# Side-chain swaps in an antibody Fv against human PPT2

Target, the human lysosomal thioesterase PPT2: SYKPVIVVHGLFDSSYSFRHLLEYINETHPGTVVTVLDLFDGRESLRPLWEQVQGFREAVVPIMAKAPQGVHLICYSQGGLVCRALLSVMDDHNVDSFISLSSPQMGQYGDTDYLKWLFPTSMRSNLYRICYSPWGQEFSICNYWHDPHHDDLYLNASSFLALINGERDHPNATVWRKNFLRVGHLVLIGGPDDGVITPWQSSFFGFYDANETVLEMEEQLVYLRDSFGLKTLLARGAIVRCPMAGISHTAWHSNRTLYETCIEPWLS

Starting Fv: VH: QVQLVQSGAEVKKPGSSVKVSCKASGGTFSSYAISWVRQAPGQGLEYLGYIIPIFGTANYNEKFKGRVTITADKSTSTAYMELSSLRSEDTAVYYCARVDYGEYWSGFDYWGQGTMVTVSS VL: DVVMTQSPLSLPVTLGQPASISCRSSQSLVYSDGNTYLNWFQQRPGQSPRRLIYKVSNRDSGVPDRFSGSGSGTDFTLKISRVEAEDVGVYYCMQGTHWPYTFGQGTKLEIK

Predicted starting complex, target first:
């Protein structure tokens, strides 16, 4: 039988968004138990990411306990950050494939679809004023906002991303790295036509330097220092990169070709 | 010239709800945090929660979670605080206040005039 | 929740004399960015609160220079170098580092 699959959604999202992905899994891996976690839906996805991590941790524990052979995670957009933090804080997780579906793993420096809808004027150059404060960090979008022109504020004020990336010292960093490294495979999915994740290479652990030039994963300080295990995973052959052009942010979980190419092979 | 004008005093019975408005004028609304603070007669100040209107959701003091709802209407530059299941100890003056981004964290710099809410049978 | 403790709770002062109000927090107010989000507010009789000091020692615009703030970590002080009649009211410290943000009990300043 196939390992159970746990699905974690993104910002302003809900479990309904994954109905097509569920159909694809049922067709190719019949009998697979798939759980789409119905937590922090809609506006509740703006709750602090550490609160979301705690809630999702509580939900996944019984699922993992029933599957001693392991489970797979499919984590979409903001959900990919929740999942990466889960893998760091859980010393007893049994995740084989962590599938990161167009997630802002190195941060976000661009308007979300929701913000564009509410505020057509770009906010990216000014959002640091809101986000890099104690009261701004109480909202999830600020937990991974990464303004390359205010990197000092990011490094000092981020209550989430700078910590799980090992960009700011934390007493648990060594344990978090050890826990994360227990994953069997890290599958990175994303592409240039996403339209929301900015830069789109954040889904592959790339990000802007101060001139908004993209540095790829292997050029990032967190990779070079192996802060949370990326260099070790790459050397182990455990990182899979699956870029795909022509897919918009909301279509990653409803594109059959993407599923068959990038997701299906990892659902053993 | 930033000004916060609140709705008028209210007298309510226990178990009912109250909704206080806070209309901002003379500046931007969407990107400021709007805070709600109350003061029982002869007592100190107590923080209820705040909203950043651009995000469309609020952060609540857990003491009031389940009873307080804070919202914002960007088109009218108005924030609202609704408190349900009122008790006599909810009798207080309710203030709204706006955070200035002059320095990126400057606290409360503009306050509404206050709205007296009296809960009695 | 972080408890903010003020002393004294009542402060009678002769006009022109100095006044000092202490505020102590139950845990450090230093945030990860190195800033300390400790504020002081004044509430004159019958009025809304008004911010005097933010981030320990920064006077808000329009606040007289006779008001000063100091302190670090868990211990903070508001000083008024020469009390004037208009200074009558209640003074509150407030921490903005740890949600939920909390106020001290208040210190009532009176002219004696």
């Amino acid at each position: 039988s196939y390992k159970p699959v746990i699905v974690v959604h993104g910002l302003f999202d809900s479990s309904y968004s994954f109905r097509h992905l569920l159909e694809y899994i049922n067709e190719t891996h019949p009998g697979t138990v798939v759980t789409v976690l119905d937590l922090f839906d809609g506006r509740e996805s703006l709750r602090p990411l550490w609160e979301q991590v705690q809630g999702f941790r509580e939900a996944v524990v019984p699922i993992m306990a029933k599957a001693p052979q392991g489970v797979h995670l499919i984590c979409y957009s903001q959900g990919g950050l929740v999942c990466r933090a889960l893998l760091s804080v859980m010393d007893d997780h049994n995740v084989d494939s962590f599938i990161s579906l167009s997630s802002p793993q190195m941060g976000q420096y661009g308007d979300t679809d929701y913000l564009k809808w509410l505020f057509p004027t770009s906010m990216r150059s000014n959002l640091y004023r809101i986000c890099y404060s104690p009261w701004g960090q109480e909202f999830s979008i600020c937990n991974y906002w990464h303004d390359p022109h205010h990197d000092d504020l990011y490094l000092n004020a981020s209550s989430f991303l700078a910590l799980i990336n090992g960009e700011r010292d934390h007493p648990n960093a060594t344990v978090w790295r050890k826990n994360f490294l227990r994953v069997g495979h890290l599958v990175l999915i994303g592409g240039p036509d996403d339209g929301v994740i900015t830069p789109w290479q954040s889904s592959f652990f790339g990000f802007y330097d101060a001139n908004e030039t993209v540095l790829e994963m292997e050029e990032q300080l967190v990779y070079l220092r192996d802060s949370f295990g990326l260099k070790t995973l790459l050397a182990r052959g455990a990182i899979v990169r699956c870029p795909m052009a022509g897919i918009s942010h909301t279509a990653w979980h409803s594109n059959r070709t993407l599923y068959e190419t990038c997701i299906e092979p990892w659902l053993s | 010239q930033v000004q916060l004008v609140q709705s008028g005093a209210e007298v309510k019975k226990p178990g009912s709800s109250v909704k206080v408005s806070c209309k901002a004028s003379g500046g931007t609304f969407s990107s400021y945090a709007i805070s709600w603070v109350r003061q029982a007669p002869g007592q100190g100040l107590e923080y209820l929660g705040y909203i950043i209107p651009i995000f469309g959701t609020a952060n609540y003091n857990e003491k009031f979670k389940g009873r307080v709802t804070i919202t914002a209407d960007k088109s009218t530059s108005t924030a609202y605080m609704e408190l349900s299941s009122l008790r006599s100890e909810d009798t207080a003056v309710y203030y709204c206040a706006r955070v200035d981004y002059g320095e990126y964290w400057s606290g409360f710099d503009y306050w509404g005039q206050g709205t007296m809410v009296t809960v009695s049978s | 929740d972080v408890v903010m403790t003020q002393s004294p709770l009542s402060l009678p002062v002769t006009l022109g004399q100095p006044a000092s109000i202490s505020c102590r927090s139950s845990q450090s107010l230093v945030y990860s960015d190195g800033n300390t989000y400790l504020n002081w507010f004044q509430q004159r009789p019958g009025q809304s609160p008004r911010r005097l000091i933010y981030k320990v020692s920064n006077r808000d615009s329009g606040v007289p220079d006779r008001f000063s703030g100091s302190g670090s970590g868990t211990d903070f002080t508001l000083k008024i170098s020469r009390v004037e009649a208009e200074d009558v009211g209640v003074y509150y410290c407030m921490q903005g580092t740890h949600w939920p943000y909390t106020f001290g009990q208040g210190t009532k300043l009176e002219i004696k």

All structures and binding effects described here were predicted by computation, and none was measured. Numbering runs sequentially along each chain. Binder residues are marked VH or VL, and unmarked residues belong to PPT2.

The site centred on W135, which met VH Y50, V99, Y101 and W105, as well as VL Y101. On one side, CDR-H2 covered a hydrophobic patch that included F119, L127, I130 and F139. On the other, CDR-L1 reached P134 and N156. The acidic E138 lay against VH N59 and VL W99. Each variant was built on the incumbent, the best design up to that point.

## VH A58V/Y104A and VL S32W

This triple swap was predicted to bind far worse and was dropped. VL S32 had hydrogen-bonded to the N156 backbone, whereas VH A58 only grazed F139 and VH Y104 had no stable contact. Tryptophan may have crowded the serine's site, but the complex could not be modelled reliably, and no single swap could be blamed.

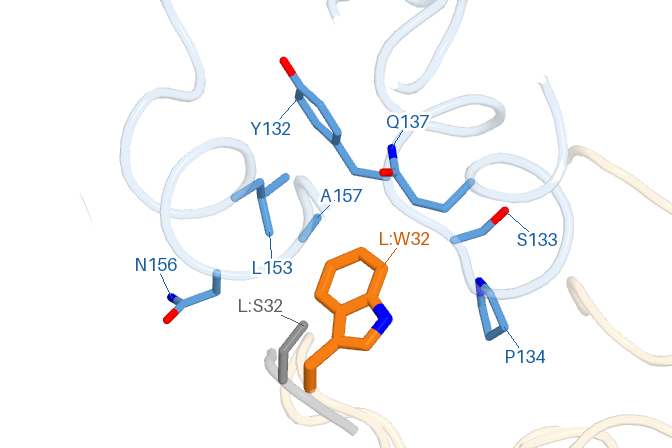
VL S32W near P134, N156 and A157, with the old side chain gray, the new one orange and target residues blue. Here and below, any dashes link polar atoms that lie close in one sampled model; the text counts only contacts that most of the models share.

## VH Y50D/A58Q/Y104M

Predicted binding was greatly reduced by these swaps, and the starting design stayed. VH Y50 had rested against W135 and F139 while hydrogen-bonding to the W135 backbone. A short, charged aspartate would plausibly suit those rings poorly, although the variant gave no trustworthy pose and its swaps were not separated.

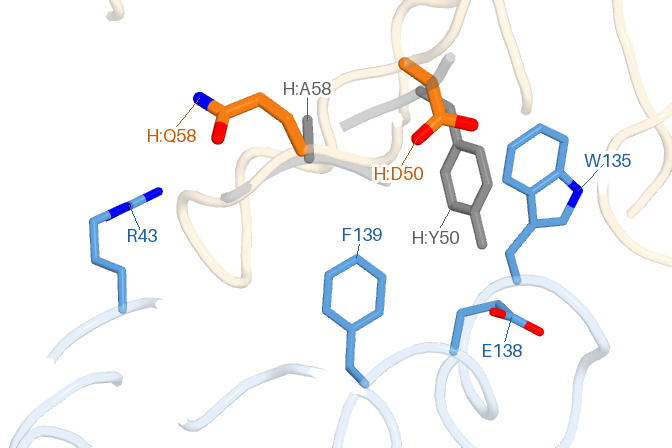
VH Y50D/A58Q with target R43, W135, E138 and F139.

## VH E103D/W105E/G107P

This CDR-H3 variant was predicted to bind better and became the incumbent. VH W105 had leaned on W135, while the replacement glutamate only brushed W135 and R129. VH P107 gained a faint contact with W135, and neither acid at VH 103 engaged the target steadily. Extra negative charge near R129 may have helped, but these sparse contacts did not explain the gain.

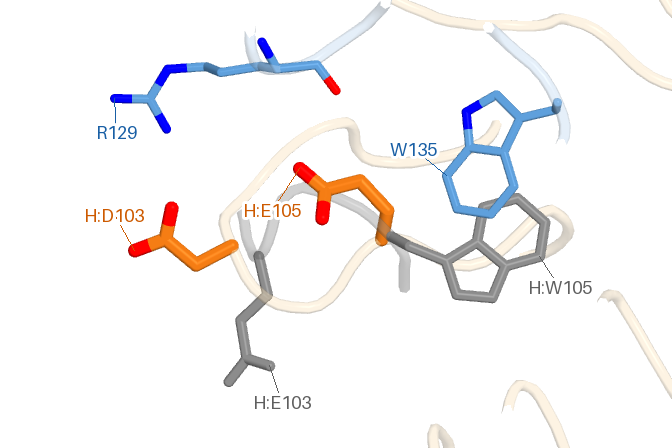
VH E103D/W105E with target R129 and W135.

## VH S106Y

VH S106Y left predicted binding essentially unchanged and was not kept. The serine had skimmed W135, and the larger tyrosine found no lasting partner. Elsewhere, VH K74 gained a hydrogen bond to the W117 backbone, while VH F55 lost I141.

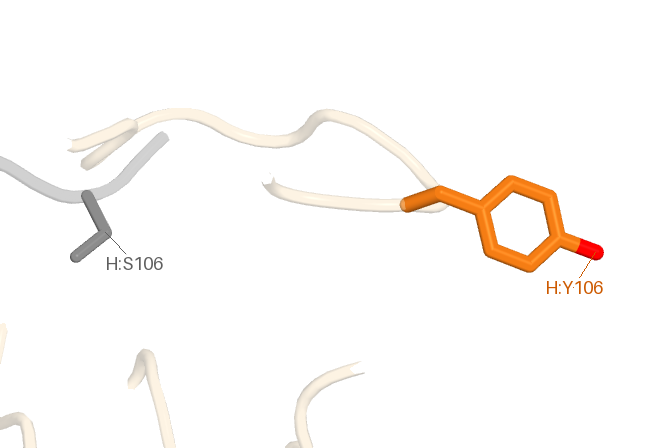
VH S106Y, with the old binder laid onto the new pose and no target residue near enough to draw.

## VH I54F and VL Y31V

The pair was predicted to bind far worse and was discarded. VH I54 had sat against F119 and I130, and VL Y31 against P134. Added bulk at the first site or loss of the ring at the second could have been responsible; with no dependable pose, the cause stayed open.

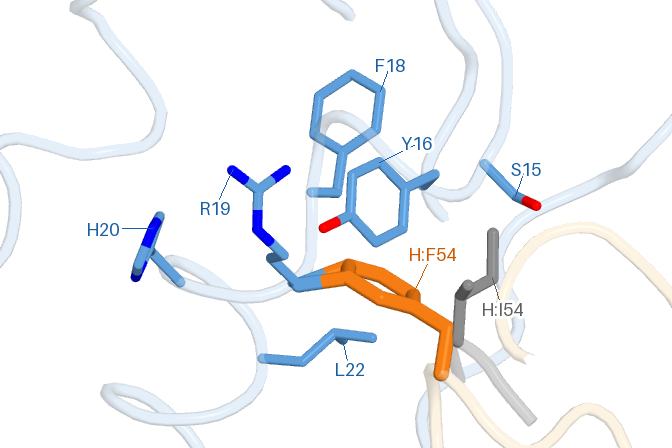
VH I54F with target Y16, F18, R19 and H20, the old binder overlaid on the new pose.

## VL Y31W

With VL Y31W alone, predicted binding was about the same, so the incumbent stood. Tyrosine had contacted P134, and the broader indole also covered Y132, S133, Q137 and A157. Neighbouring VL D33 lost its contacts with N156 and A157, including a backbone hydrogen bond, which may have cancelled the benefit.

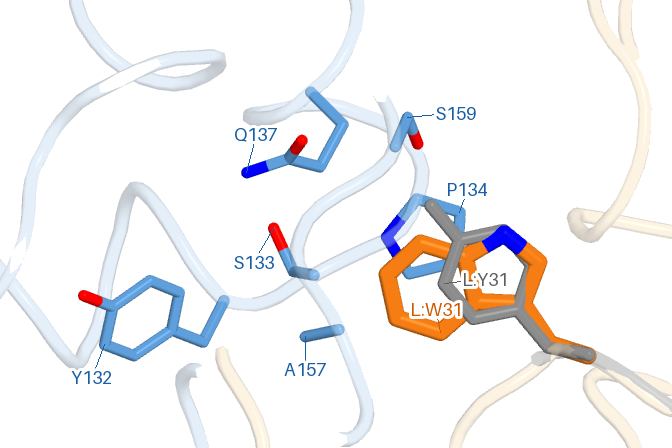
VL Y31W with target Y132, S133, P134, Q137 and A157.

## VH P107G and VL Y31W/S32R

Predicted binding was slightly improved by this combination, and all three swaps were carried forward. VL W31 again spread around P134. VL R32 exchanged the serine's hydrogen bond to the N156 backbone for one to the A157 backbone and lay along A157 and S159, despite the nearby positive charge of R168. Restoring VH G107 removed a marginal W135 contact, and VL D33 again lost its hydrogen bond. Since the tryptophan alone had been neutral, the gain probably needed the arginine, the glycine or both.

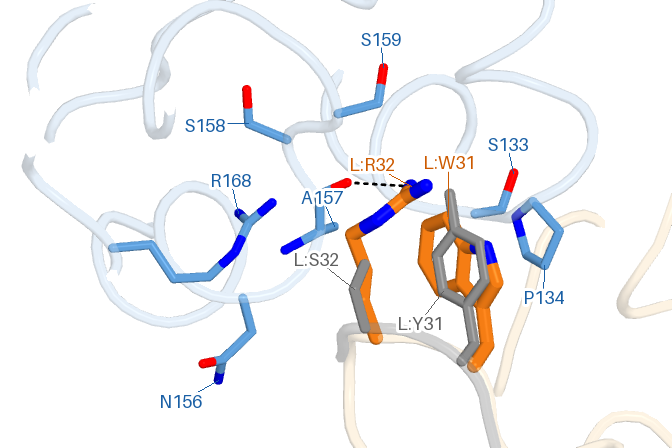
VL Y31W/S32R with target P134, N156, A157, S159 and R168.

## VH D103Y and VL Y101R

These swaps made no clear difference to predicted binding and were set aside. VL Y101 had contacted W135 and hydrogen-bonded to its backbone; arginine instead formed a salt bridge with E138. VH Y103 reached L153, where the aspartate had lacked a steady partner.

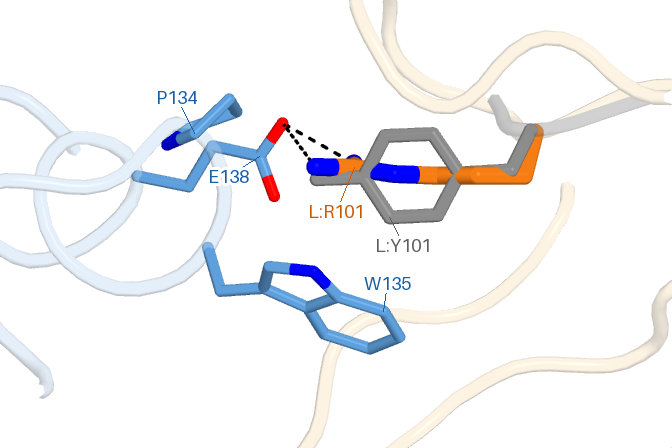
VL Y101R with target P134, W135 and E138.

## VH Y101F

VH Y101F was predicted to bind slightly better and joined the incumbent. The ring kept I130 and W135 and added contact with R129. Removing the hydroxyl probably let it settle more easily against this largely nonpolar surface.

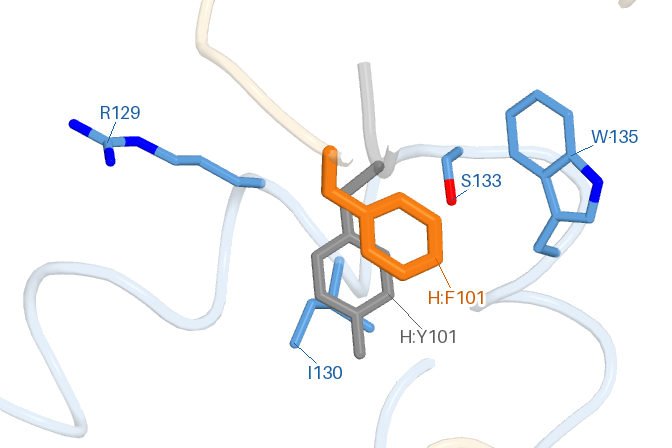
VH Y101F with target R129, I130, S133 and W135.

## VH D103E and VL N58D

Predicted binding held level with these two swaps, and neither was retained. In the incumbent, VH D103 now formed a salt bridge with R129. Glutamate replaced that with packing and a hydrogen bond from its own backbone, apparently an even trade. VL 58 had no stable target contact as either residue.

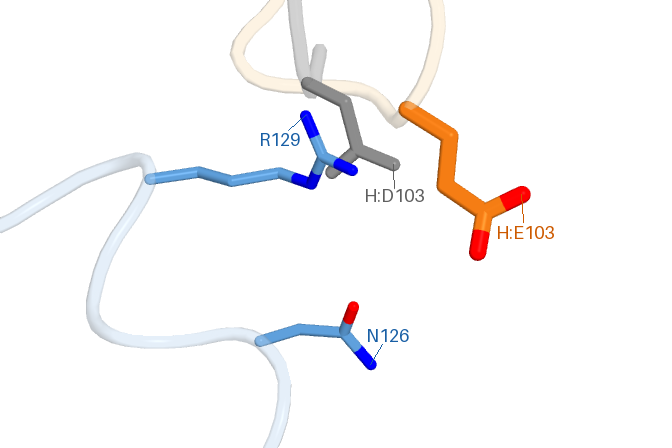
VH D103E with target N126 and R129, the old binder overlaid on the new pose.

## VH S31A/D103Y

This variant was predicted to bind worse and was dropped. VH 31 went from grazing I130 to contacting F119, while VH Y103 gave up the R129 salt bridge for L153. Hydrogen bonds from VH G56 to R43 and from VL R32 to A157 also disappeared. Together, these polar losses may have outweighed the new packing.

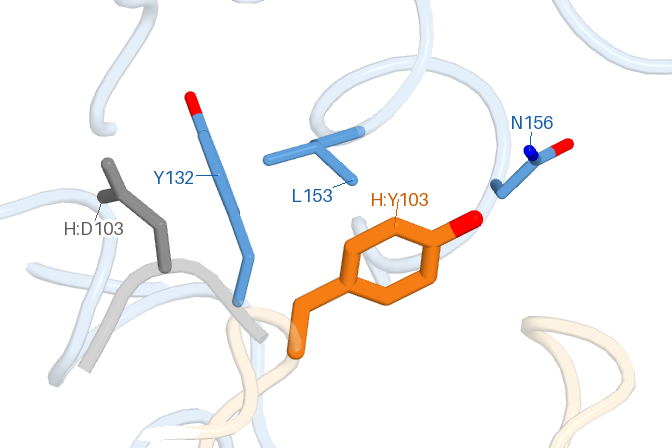
VH D103Y with target Y132, L153 and N156, the old binder overlaid on the new pose.

## VH S106Y and VL N39Y

Adding both tyrosines left predicted binding unchanged, and the incumbent remained. Neither original residue had held the target steadily. Both rings reached W135, and VH Y106 also met S133, but VL Y37 lost W135, suggesting that contact was partly just redistributed.

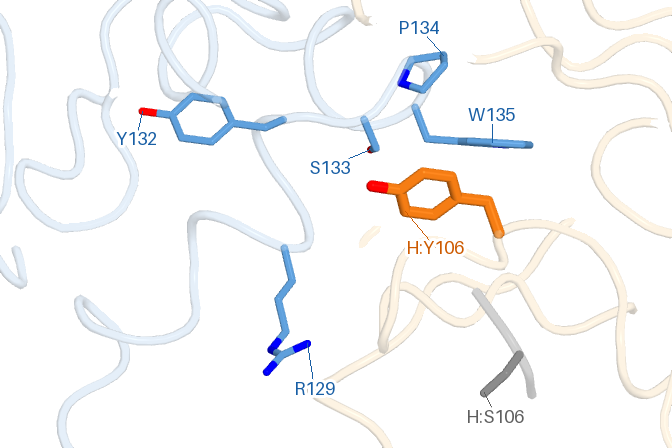
VH S106Y with target S133, P134 and W135, the old binder overlaid on the new pose.

## VH Y104G

VH Y104G was predicted to bind about as well as the incumbent and was not adopted. Neither residue made a persistent target contact, so the ring appeared dispensable in this background.

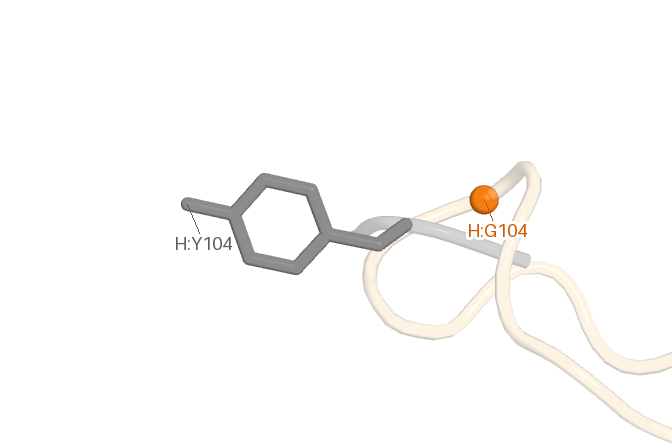
VH Y104G, with the old binder laid onto the new pose and no target residue within drawing range.

## VL Y101R

On its own, VL Y101R slightly improved predicted binding and was kept. Arginine preserved the tyrosine's contact with W135 and added a salt bridge to E138. Its long, positively tipped side chain seemed well matched to an aromatic ring beside an acid. VH Y50 also gained a hydrogen bond to E138, and VH V99 and VH F108 met W135 as VL Y37 lost it. The earlier neutral result had come with VH D103Y and before VH Y101F.

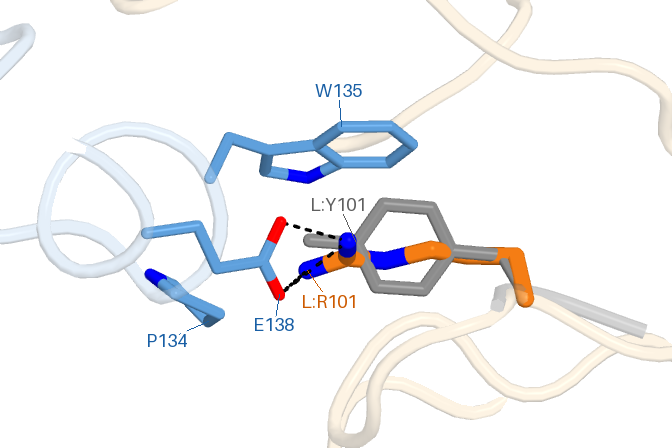
VL Y101R beside target P134, W135 and E138.

## VH S30R/V99Y

Predicted binding barely moved with these larger residues, and they were not kept. VH R30 lost the serine's contact with F119, and VH Y99 touched W135 more lightly than valine had. New contacts nearby, including VH S31 with I130 and VH A33 with W135, may have compensated.

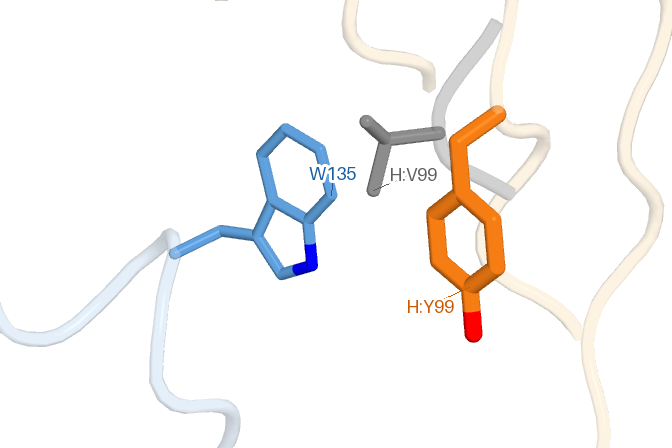
VH V99Y with target W135.

## VH S106Y

Retested on the current incumbent, VH S106Y again left predicted binding unchanged and was passed over. Unlike the serine, tyrosine lay against S133, P134 and W135, and VH Y104 gained hydrogen bonds to Y128 and R129. However, VH I54 lost F119 and M123, and VL W99 lost E138, possibly offsetting those additions.

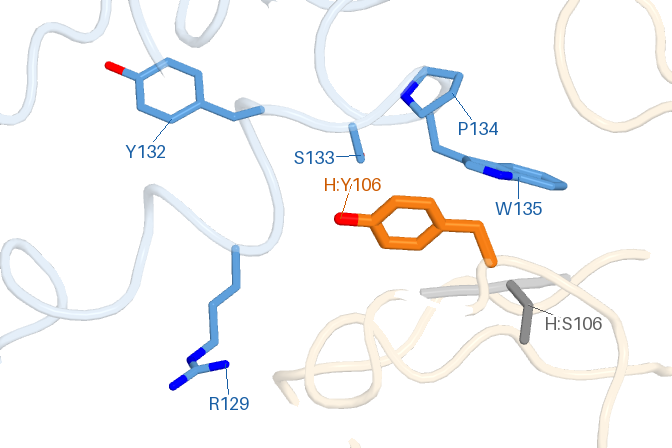
VH S106Y with target R129, Y132, S133, P134 and W135.

## VH G102E/D103Y and VL N39Y

The three swaps together had no evident effect on predicted binding, so the incumbent stayed. VH 102 only brushed R129 before and after, and neither new tyrosine found a steady partner. The salt bridge from VH D103 to R129 was lost without a net penalty, so it was not indispensable; the new acid next door may have partly stood in.

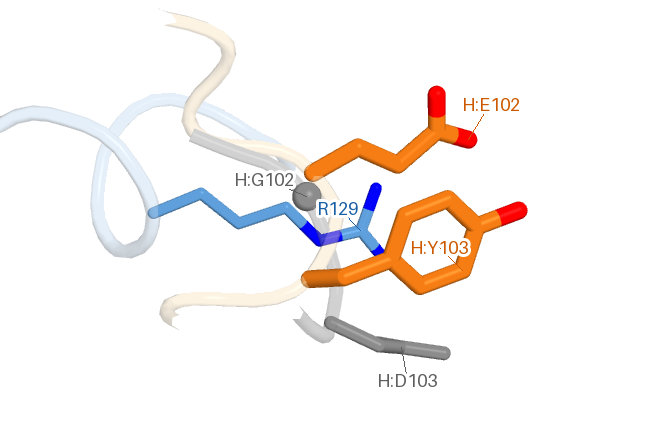
VH G102E/D103Y with target R129.

## VH T57A

Predicted binding was unchanged by VH T57A, which was not carried forward. Alanine kept the threonine's contact with F139 but lost L46, suggesting that the latter contributed little.

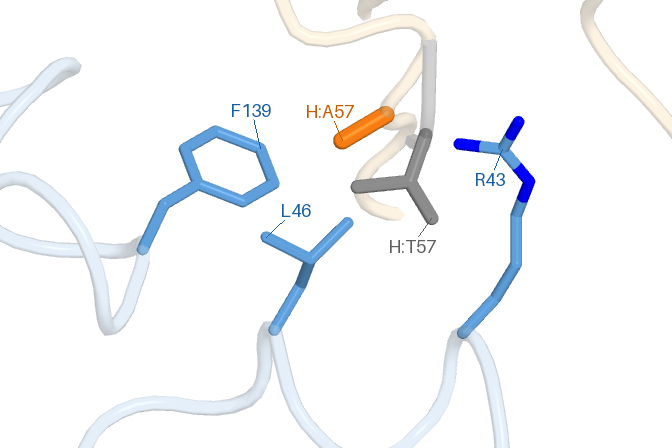
VH T57A with target R43, L46 and F139.

## VH T57G/G102E

This pair was predicted to bind slightly better and became the incumbent. Where threonine had rested on L46 and F139, VH G57 only skimmed them and R43. VH E102, like the glycine before it, stayed at the fringe of R129. The contacts did not explain the gain, though a more flexible CDR-H2 or attraction to R129 could have contributed.

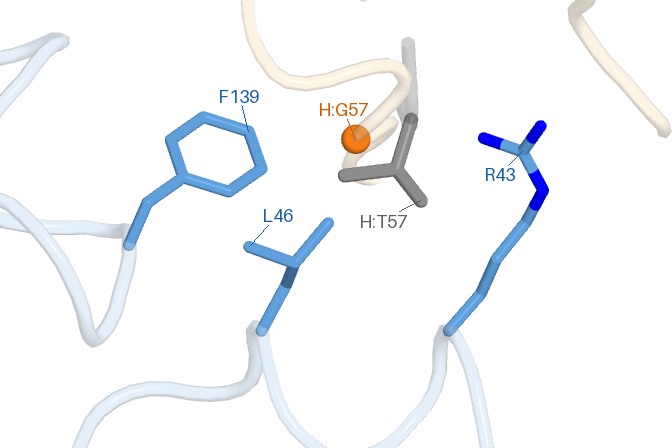
VH T57G with target R43, L46 and F139.

## The resulting Fv

The best design carried VH T57G/Y101F/G102E/E103D/W105E and VL Y31W/S32R/Y101R. It was predicted to bind far better than the start, with a confidently modelled interface.

Final Fv: VH: QVQLVQSGAEVKKPGSSVKVSCKASGGTFSSYAISWVRQAPGQGLEYLGYIIPIFGGANYNEKFKGRVTITADKSTSTAYMELSSLRSEDTAVYYCARVDFEDYESGFDYWGQGTMVTVSS VL: DVVMTQSPLSLPVTLGQPASISCRSSQSLVWRDGNTYLNWFQQRPGQSPRRLIYKVSNRDSGVPDRFSGSGSGTDFTLKISRVEAEDVGVYYCMQGTHWPRTFGQGTKLEIK

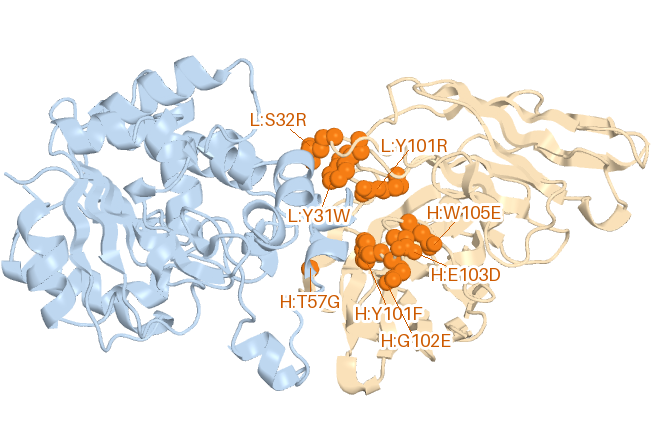
The final complex, with PPT2 pale blue, the Fv pale orange and side chains that differ from the start as orange spheres.

## What the predictions favored against PPT2

The predictions favored an aromatic and aliphatic core around W135 and the adjoining hydrophobic patch. VH Y47, Y50, V99, F101 and F108 surrounded W135, with phenylalanine slightly preferred to tyrosine at VH 101. VH I52 and VH F55 covered I130 and F139, although neither was ever swapped.

Around that core, complementary charge appeared useful. The clearest case was arginine at VL 101, which spanned W135 and E138. Acidic residues at VH 102, 103 and 105, in the loop facing R129, featured in improved variants, but only in combinations. The same caution applied to glycine at VH 57 and to VL W31 and VL R32, which covered the surface around P134 and A157.

The predictions argued against the combinations that put aspartate at VH 50, tryptophan at VL 32, or phenylalanine at VH 54 with valine at VL 31, although no single culprit was isolated. Variants with extra tyrosines at VH 99, 103 or 106, or at VL 39, brought no predicted gain, even when the new rings reached the target.